Client: How does this nanobody sit on its target, a cytochrome b5 heme-binding domain-containing protein from Oomycota?

Starting nanobody: QVQLVESGGGLVQVGGSLRLSCVVSGSIFSRGIVGWYRQAPGKRREMVADISSKGDTIYAGSVKGRFTISRDNAKKTSYLQMNNVKPEDTGVYYCRLLRKLSYWGQGTQVTVSS

Target: MGNAMPNAPRSPFSLPRSSSSRREDKSVDSSPTVFTSSELAQFTGEKKQPIYISLASVVYDASSMREVYGPGGESHHLAGKDASRALALSSFSARDLNDLELSDLGGAQLRQLDTWVKRFREEYNFPVVGRLILKQDMTKEELRRFNGVDNVRHTCLVALNGVIYDVTANGWDHYGPDGTYSLFAGRDASVALARMSLDPEVLDDANLDELTEEERKTLADWSTRFQQKYSVVGKLLD

The two are predicted to dock like this:
């Protein structure tokens, strides 16, 4: 029973193989679209909008099943929403929609969520259209679980210079569980990046005042690169 | 042309068992998700269980461990085995076949008495 668990999870944006195998040249400009909950809410199938539903931080296009998920459909309450918790619990409660906290779910509920994800991907064949981004200020303690492994959504966050960035989609190869910088996942990497150090002892170090002028310039350069590449989740509170 | 006919409903005592059947007329049965829903008076219709074309099942939390859904693609039939029934299981049970569109049966009444 103590057998090794499966390896690190795949990126939540692992795309299925395209039937047109030469689509790779377009990927530079077609990075996955990012939605907040408020942006997602527009896509309910009303006024001829497509129908989008988010499960486990992945946004699916459910428009092919408009009778079920569109206006008047029995599952229309899921349209334009993250339905992870509601489907894991088989719940019709509105407070289980757009609830991105899944840490309290037990194994049976998580297996049910995985079954729903497989249905969206494999039975319904809903295309993936993007990902849902968390918007939340956090403490370092709250941030720790967002290391790509210890949360149901496999969200990977890095704090840098007081700002929390979502590195899940565009940084998985670096900060995901198999990446060179996986130690930074779920951590405040300000001092580590300022000093260009992989020493785990400087992670979550709040002593930015002890940085040299050169180290502060390095931190500012990293901050600019992060802002250009990754979506902001919120502020680090401590 | 797709018709769903439920059978097997009726009166059952608390703690007892009942087996519902749903026969689907039409060739699309084997490619669809078949499911059972129920509606108690004054309540919305709720999913009880369903089973995908590949055999993967989902159950409502209130019935997990007590009810079992199955399907026989050769007979175009789905079964809902209801064990250890409770008063809150009382309602009209509907069969649903989902393939891009939903097809519903007429429903069969299940009444759990003490």
């Amino acid at each position: 029973m103590g057998n090794a668990m499966p390896n690190a999870p795949r990126s939540p944006f692992s795309l299925p193989r395209s039937s047109s195998s030469r689509r790779e040249d377009k990927s530079v400009d077609s990075s996955p679209t990012v939605f907040t909950s408020s942006e997602l809410a527009q896509f309910t199938g009303e006024k001829k909008q497509p129908i989008y539903i988010s499960l486990a931080s992945v946004v699916y296009d459910a428009s092919s099943m408009r009778e079920v998920y569109g206006p008047g459909g029995e599952s229309h309450h899921l349209a334009g929403k993250d339905a992870s918790r509601a489907l894991a619990l088989s719940s019709f409660s509105a407070r289980d929609l757009n609830d991105l906290e899944l840490s309290d779910l037990g194994g049976a509920q998580l297996r049910q969520l995985d079954t729903w994800v497989k249905r969206f991907r494999e039975e319904y064949n809903f295309p993936v259209v993007g990902r849902l981004i968390l918007k939340q200020d956090m403490t370092k303690e709250e941030l720790r679980r967002f290391n790509g492994v210890d949360n149901v959504r496999h969200t990977c966050l890095v704090a840098l210079n007081g700002v929390i960035y979502d590195v899940t989609a565009n940084g998985w190869d670096h900060y995901g569980p198999d990446g060179t910088y996986s130690l930074f996942a779920g951590r405040d990497a300000s001092v580590a990046l300022a000093r260009m150090s992989l020493d785990p002892e400087v992670l979550d170090d709040a002593n930015l005042d002890e940085l040299t002028e050169e180290e502060r310039k390095t931190l500012a350069d990293w901050s600019t690169r992060f802002q250009q590449k990754y979506s902001v989740v919120g502020k680090l509170l401590d | 042309q797709v018709q769903l006919v439920e059978s097997g409903g009726g009166l059952v005592q608390v703690g007892g068992s009942l087996r519902l059947s749903c026969v689907v007329s039409g060739s699309i049965f084997s490619r669809g998700i078949v499911g059972w829903y129920r509606q108690a008076p004054g309540k919305r219709r709720e999913m009880v269980a369903d089973i995908s074309s590949k055999g993967d099942t989902i159950y409502a939390g209130s019935v997990k461990g007590r009810f079992t859904i199955s399907r026989d693609n050769a007979k175009k039939t789905s079964y809902l085995q209801m064990n250890n029934v409770k008063p809150e299981d009382t309602g009209v049970y509907y069969c649903r076949l989902l393939r891009k569109l939903s097809y519903w049966g007429q429903g069969t009444q299940v009444t759990v008495s003490s």

Consultant: All structures and binding effects here are computed, not measured. Numbering runs sequentially along each chain.

The binder's Asp50 and Arg96 form salt bridges with target Arg119 and Glu74, respectively, and its Ser53 hydrogen-bonds to target Glu123. Binder Ile58 rests against the target's helical Gln112, Thr115, Trp116 and Arg119, while binder Leu98 lies against target Met65 and Tyr124.

Client: What does changing the binder's arginine 96 to tyrosine do?

Consultant: It is expected to hurt. Neutral tyrosine cannot keep this CDR3 residue's salt bridge to target Glu74, which may be why no reliable pose emerges.

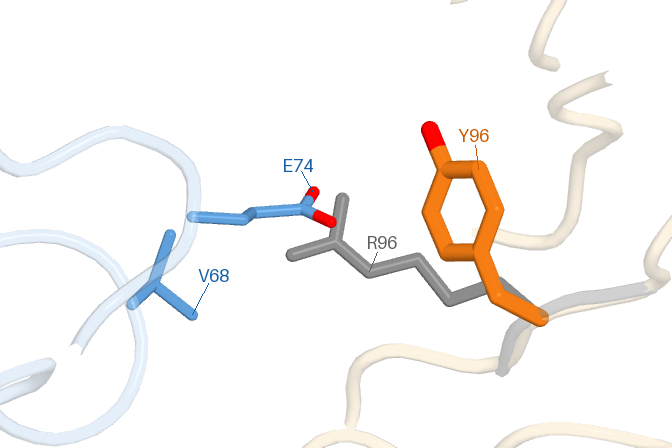
Arginine 96 to tyrosine, overlaid on the earlier pose near target Val68 and Glu74, with the old side chain gray, the new orange and the target blue. The close-ups each come from a single predicted structure, whose polar contacts are dashed; only those that persist from model to model count as bonds in the text.

Client: And lysine 100 to glycine with leucine 101 to tyrosine?

Consultant: This CDR3 pair is expected to hurt. Binder Lys100 grazes target Ser64 and Met65, and Leu101 rests on target Glu67. The variant's placement is uncertain, and neither change can be singled out.

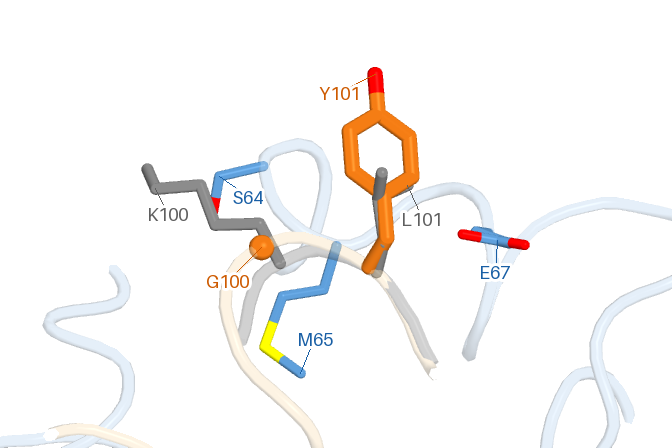
Lysine 100 to glycine and leucine 101 to tyrosine, overlaid near target Ser64, Met65 and Glu67.

Client: What about isoleucine 33 to valine, aspartate 50 to glycine and serine 102 to valine?

Consultant: Together they are expected to hurt. Binder Ile33, in CDR1, contacts target Arg119, Glu123 and Tyr124, while Ser102, in CDR3, skims target Val68. The new contacts are unclear, but glycine cannot bridge to Arg119, a plausible cost.

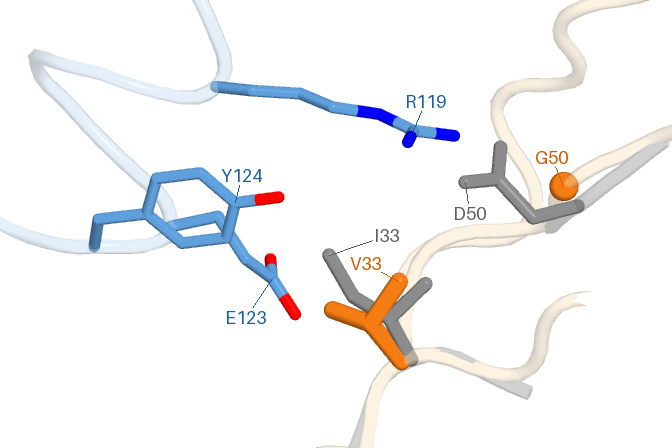
Isoleucine 33 to valine and aspartate 50 to glycine, overlaid near target Arg119, Glu123 and Tyr124.

Client: Aspartate 50 to asparagine alone?

Consultant: That is expected to hurt too, leaving no dependable pose. Asparagine keeps this CDR2 residue's size but drops its charge, suggesting that target Arg119 needs a negative partner.

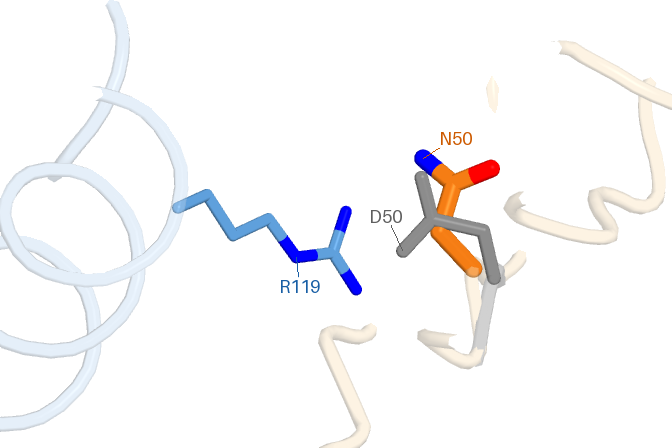
Aspartate 50 to asparagine, overlaid near target Arg119.

Client: Suppose aspartate 50 to asparagine comes with isoleucine 51 to valine and serine 53 to isoleucine?

Consultant: These CDR2 changes are expected to hurt. Binder Ile51 only brushes target Arg119, so likelier causes are losing the salt bridge and the serine hydroxyl that bonds to target Glu123. Where this variant sits is unresolved.

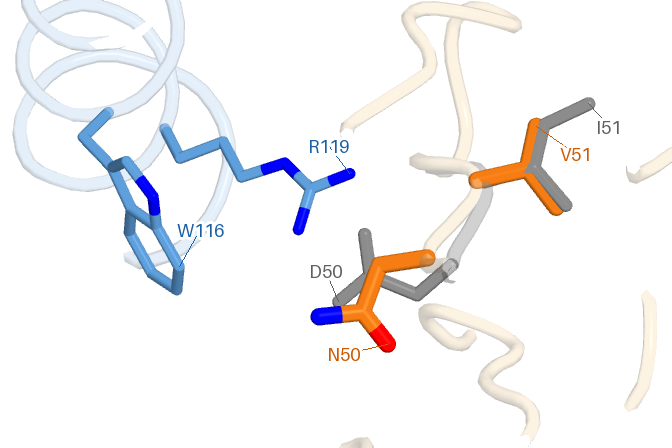
Aspartate 50 to asparagine and isoleucine 51 to valine, overlaid near target Trp116 and Arg119.

Client: How about glycine 32 to tyrosine with serine 53 to histidine?

Consultant: The combination is expected to hurt. Binder Gly32, in CDR1, has no steady contact, whereas Ser53 bonds to target Glu123. Two bulky rings might crowd that spot, though no trustworthy pose shows it.

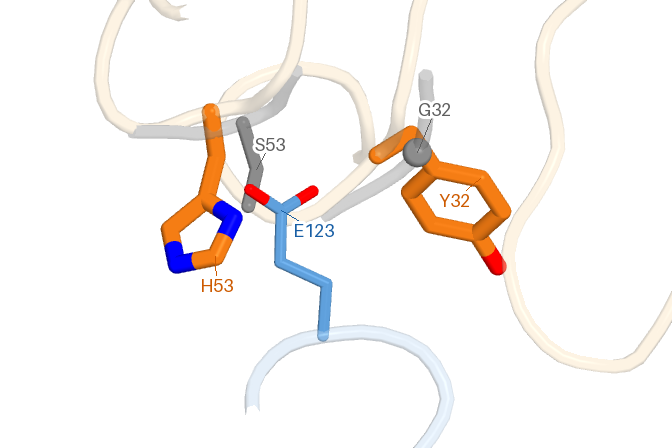
Glycine 32 to tyrosine and serine 53 to histidine, near target Glu123.

Client: And arginine 96 to glycine?

Consultant: It is expected to hurt, so the starting design remains the current lead. Like tyrosine, glycine yields no settled pose, pointing to the lost charge opposite target Glu74 rather than to size.

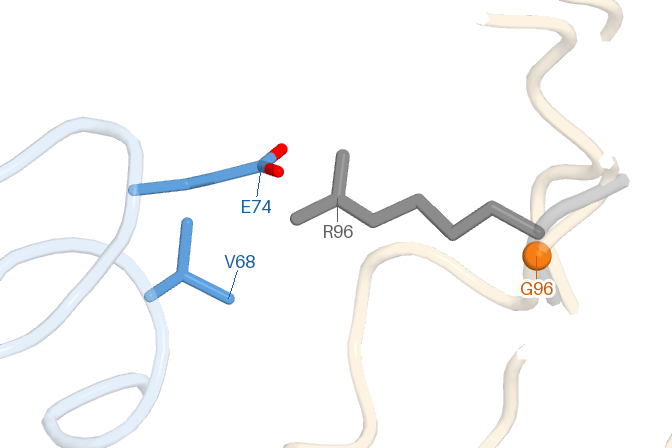
Arginine 96 to glycine, overlaid near target Val68 and Glu74.

Client: What does isoleucine 33 to valine do by itself?

Consultant: It is expected to help greatly, and this variant becomes the current lead. One carbon smaller, valine still meets target Arg119 and Glu123 but no longer Tyr124. Binder Asp56 also loses a backbone hydrogen bond to target Arg119. These losses don't explain the gain, but the earlier setback involving this valine probably came from its companions.

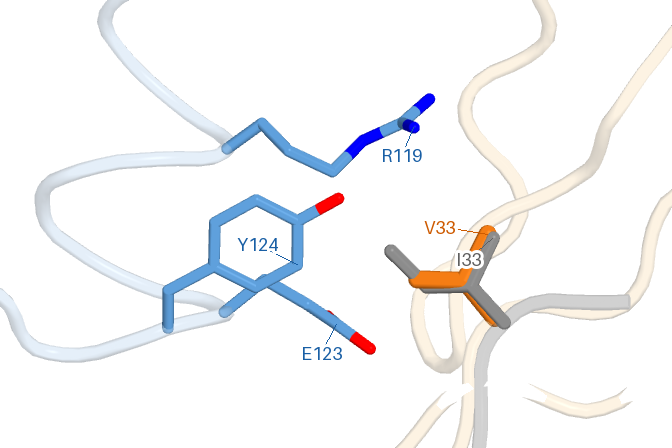
Isoleucine 33 to valine, near target Arg119, Glu123 and Tyr124.

Client: Keeping Val33, what about glycine 32 to alanine?

Consultant: That is expected to hurt badly. Binder Gly32 now lightly touches target Glu123, and the alanine variant cannot be placed reliably. So faint a contact offers little explanation.

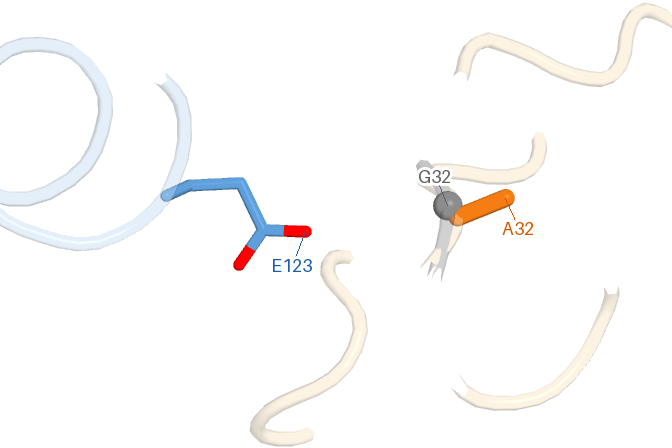
Glycine 32 to alanine, overlaid near target Glu123.

Client: And glycine 32 to alanine with arginine 99 to tyrosine and leucine 101 to lysine?

Consultant: This set is expected to help, and all three join the current lead. Binder Ala32 just reaches target Glu123, and CDR3 position 99 has no steady contact before or after. Lys101 rests on target Glu67 as leucine did. A positive side chain may suit that acidic neighbor, but no variant isolates it, and the contacts don't reveal why alanine is now tolerated.

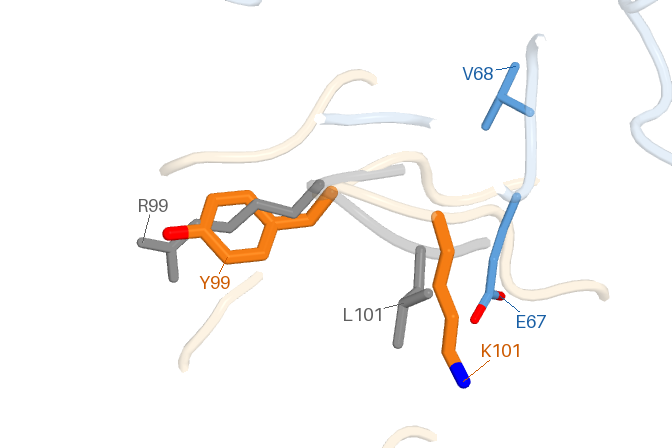
Leucine 101 to lysine and arginine 99 to tyrosine, with target Glu67 and Val68.

Client: What about aspartate 50 to alanine with leucine 98 to phenylalanine?

Consultant: They are expected to hurt severely. Alanine gives up the bridge to target Arg119, and phenylalanine may be too large for the CDR3 leucine's place against target Met65 and Tyr124. No clear pose separates those possibilities.

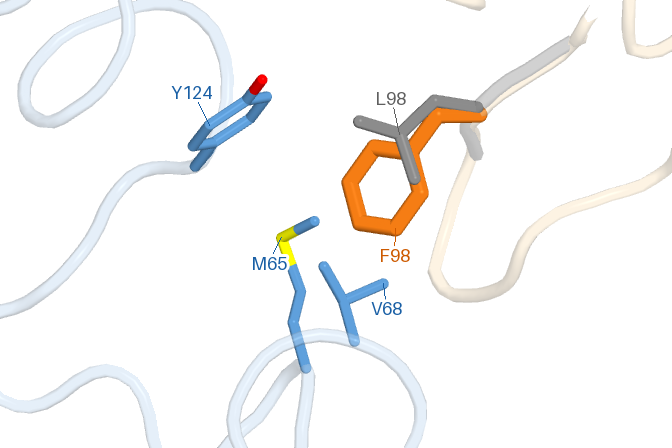
Leucine 98 to phenylalanine, overlaid near target Met65, Val68 and Tyr124.

Client: Arginine 96 to glycine, leucine 98 to proline and lysine 101 to glutamine?

Consultant: This trio is expected to hurt a great deal. It removes positive charges facing target Glu74 and Glu67, and proline could distort CDR3 beside target Met65 and Tyr124. That is inference, since the new arrangement is uncertain.

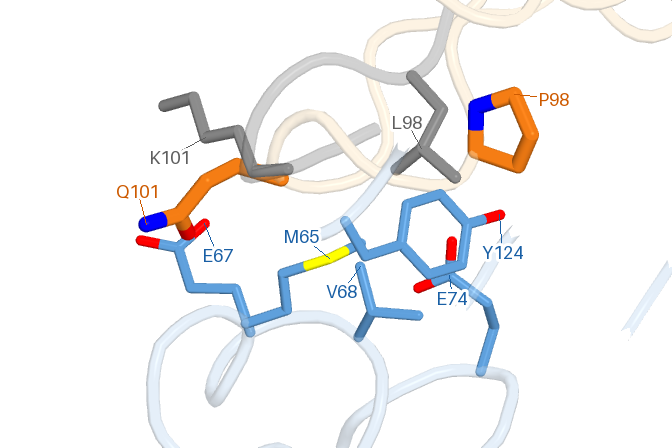
Lysine 101 to glutamine and leucine 98 to proline, overlaid near target Met65, Glu67, Glu74 and Tyr124.

Client: How about valine 33 to glutamate, aspartate 50 to tryptophan and leucine 98 to arginine?

Consultant: These are expected to hurt sharply, with no convincing pose. Glutamate could repel target Glu123, tryptophan cannot form the salt bridge to target Arg119, and arginine brings charge to a largely nonpolar contact.

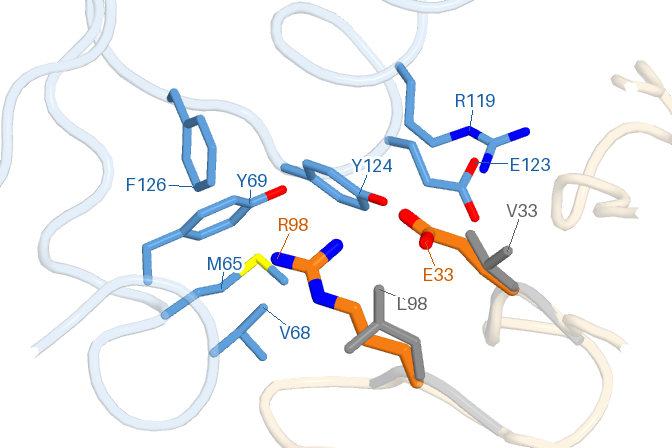
Leucine 98 to arginine and valine 33 to glutamate, overlaid near target Met65, Arg119, Glu123 and Tyr124.

Client: And serine 52 to glycine with tyrosine 59 to glycine?

Consultant: This CDR2 pair is expected to help, and both are kept. Binder position 52 still only grazes target Arg119 and Glu123. Where Tyr59 skimmed target Ser90 and Gln112, Gly59 makes backbone hydrogen bonds to both. Binder Asp56 settles against target Thr115, regains its backbone bond to Arg119 and adds a salt bridge to it. The glycines may let the loop fit closer, though neither earns the credit alone.

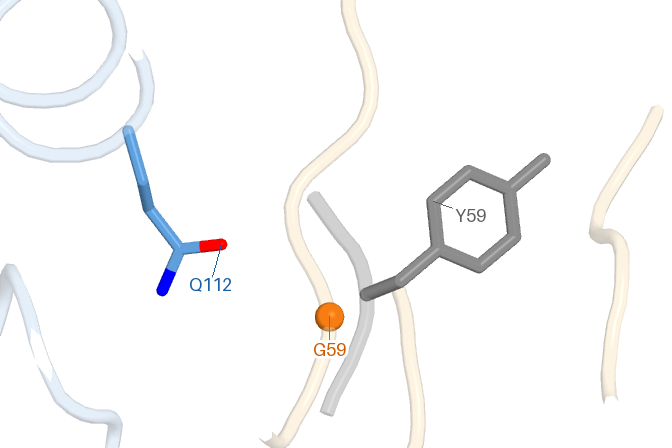
Tyrosine 59 to glycine, near target Gln112.

Client: Which design comes out best overall?

Consultant: That variant does: QVQLVESGGGLVQVGGSLRLSCVVSGSIFSRAVVGWYRQAPGKRREMVADIGSKGDTIGAGSVKGRFTISRDNAKKTSYLQMNNVKPEDTGVYYCRLLYKKSYWGQGTQVTVSS

It carries Ala32, Val33, Gly52, Gly59, Tyr99 and Lys101, which together are expected to help greatly relative to the start. Its predicted interface is moderately confident.

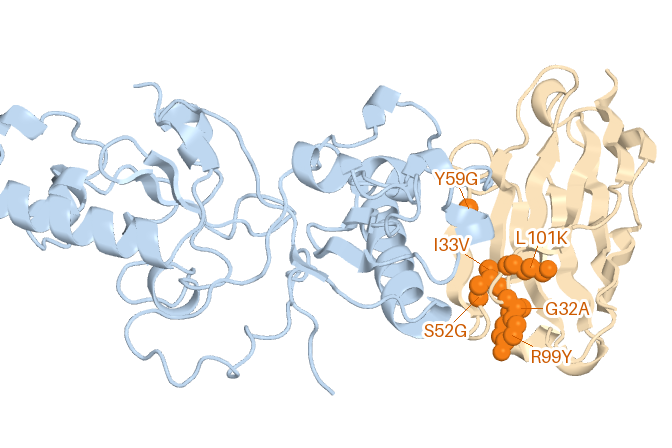
The whole final complex, with the target pale blue, the binder pale orange and side chains that differ from the start as orange spheres.

Client: So what does this target want from a binder?

Consultant: The predictions favor complementary charges: binder Asp50 and Asp56 at target Arg119, binder Arg96 at target Glu74, and binder Lys54 at target Glu122. They favor aliphatic side chains at binder positions 33, 58 and 98, with valine preferred to isoleucine at 33, and hydrogen-bonding serines at 53 and 102, facing target Glu123 and Glu74. The binder's framework Arg44 adds packing against target Phe92, though positions 44, 54, 56 and 58 are never varied. Binder Lys101, Gly52 and Gly59 are supported only in combinations.

The predictions argue most directly against removing the charge at binder position 50 or 96, or introducing Ala32 alone. Replacing binder Leu98 or enlarging Ser53 also looks unfavorable, although that evidence comes only from combined changes.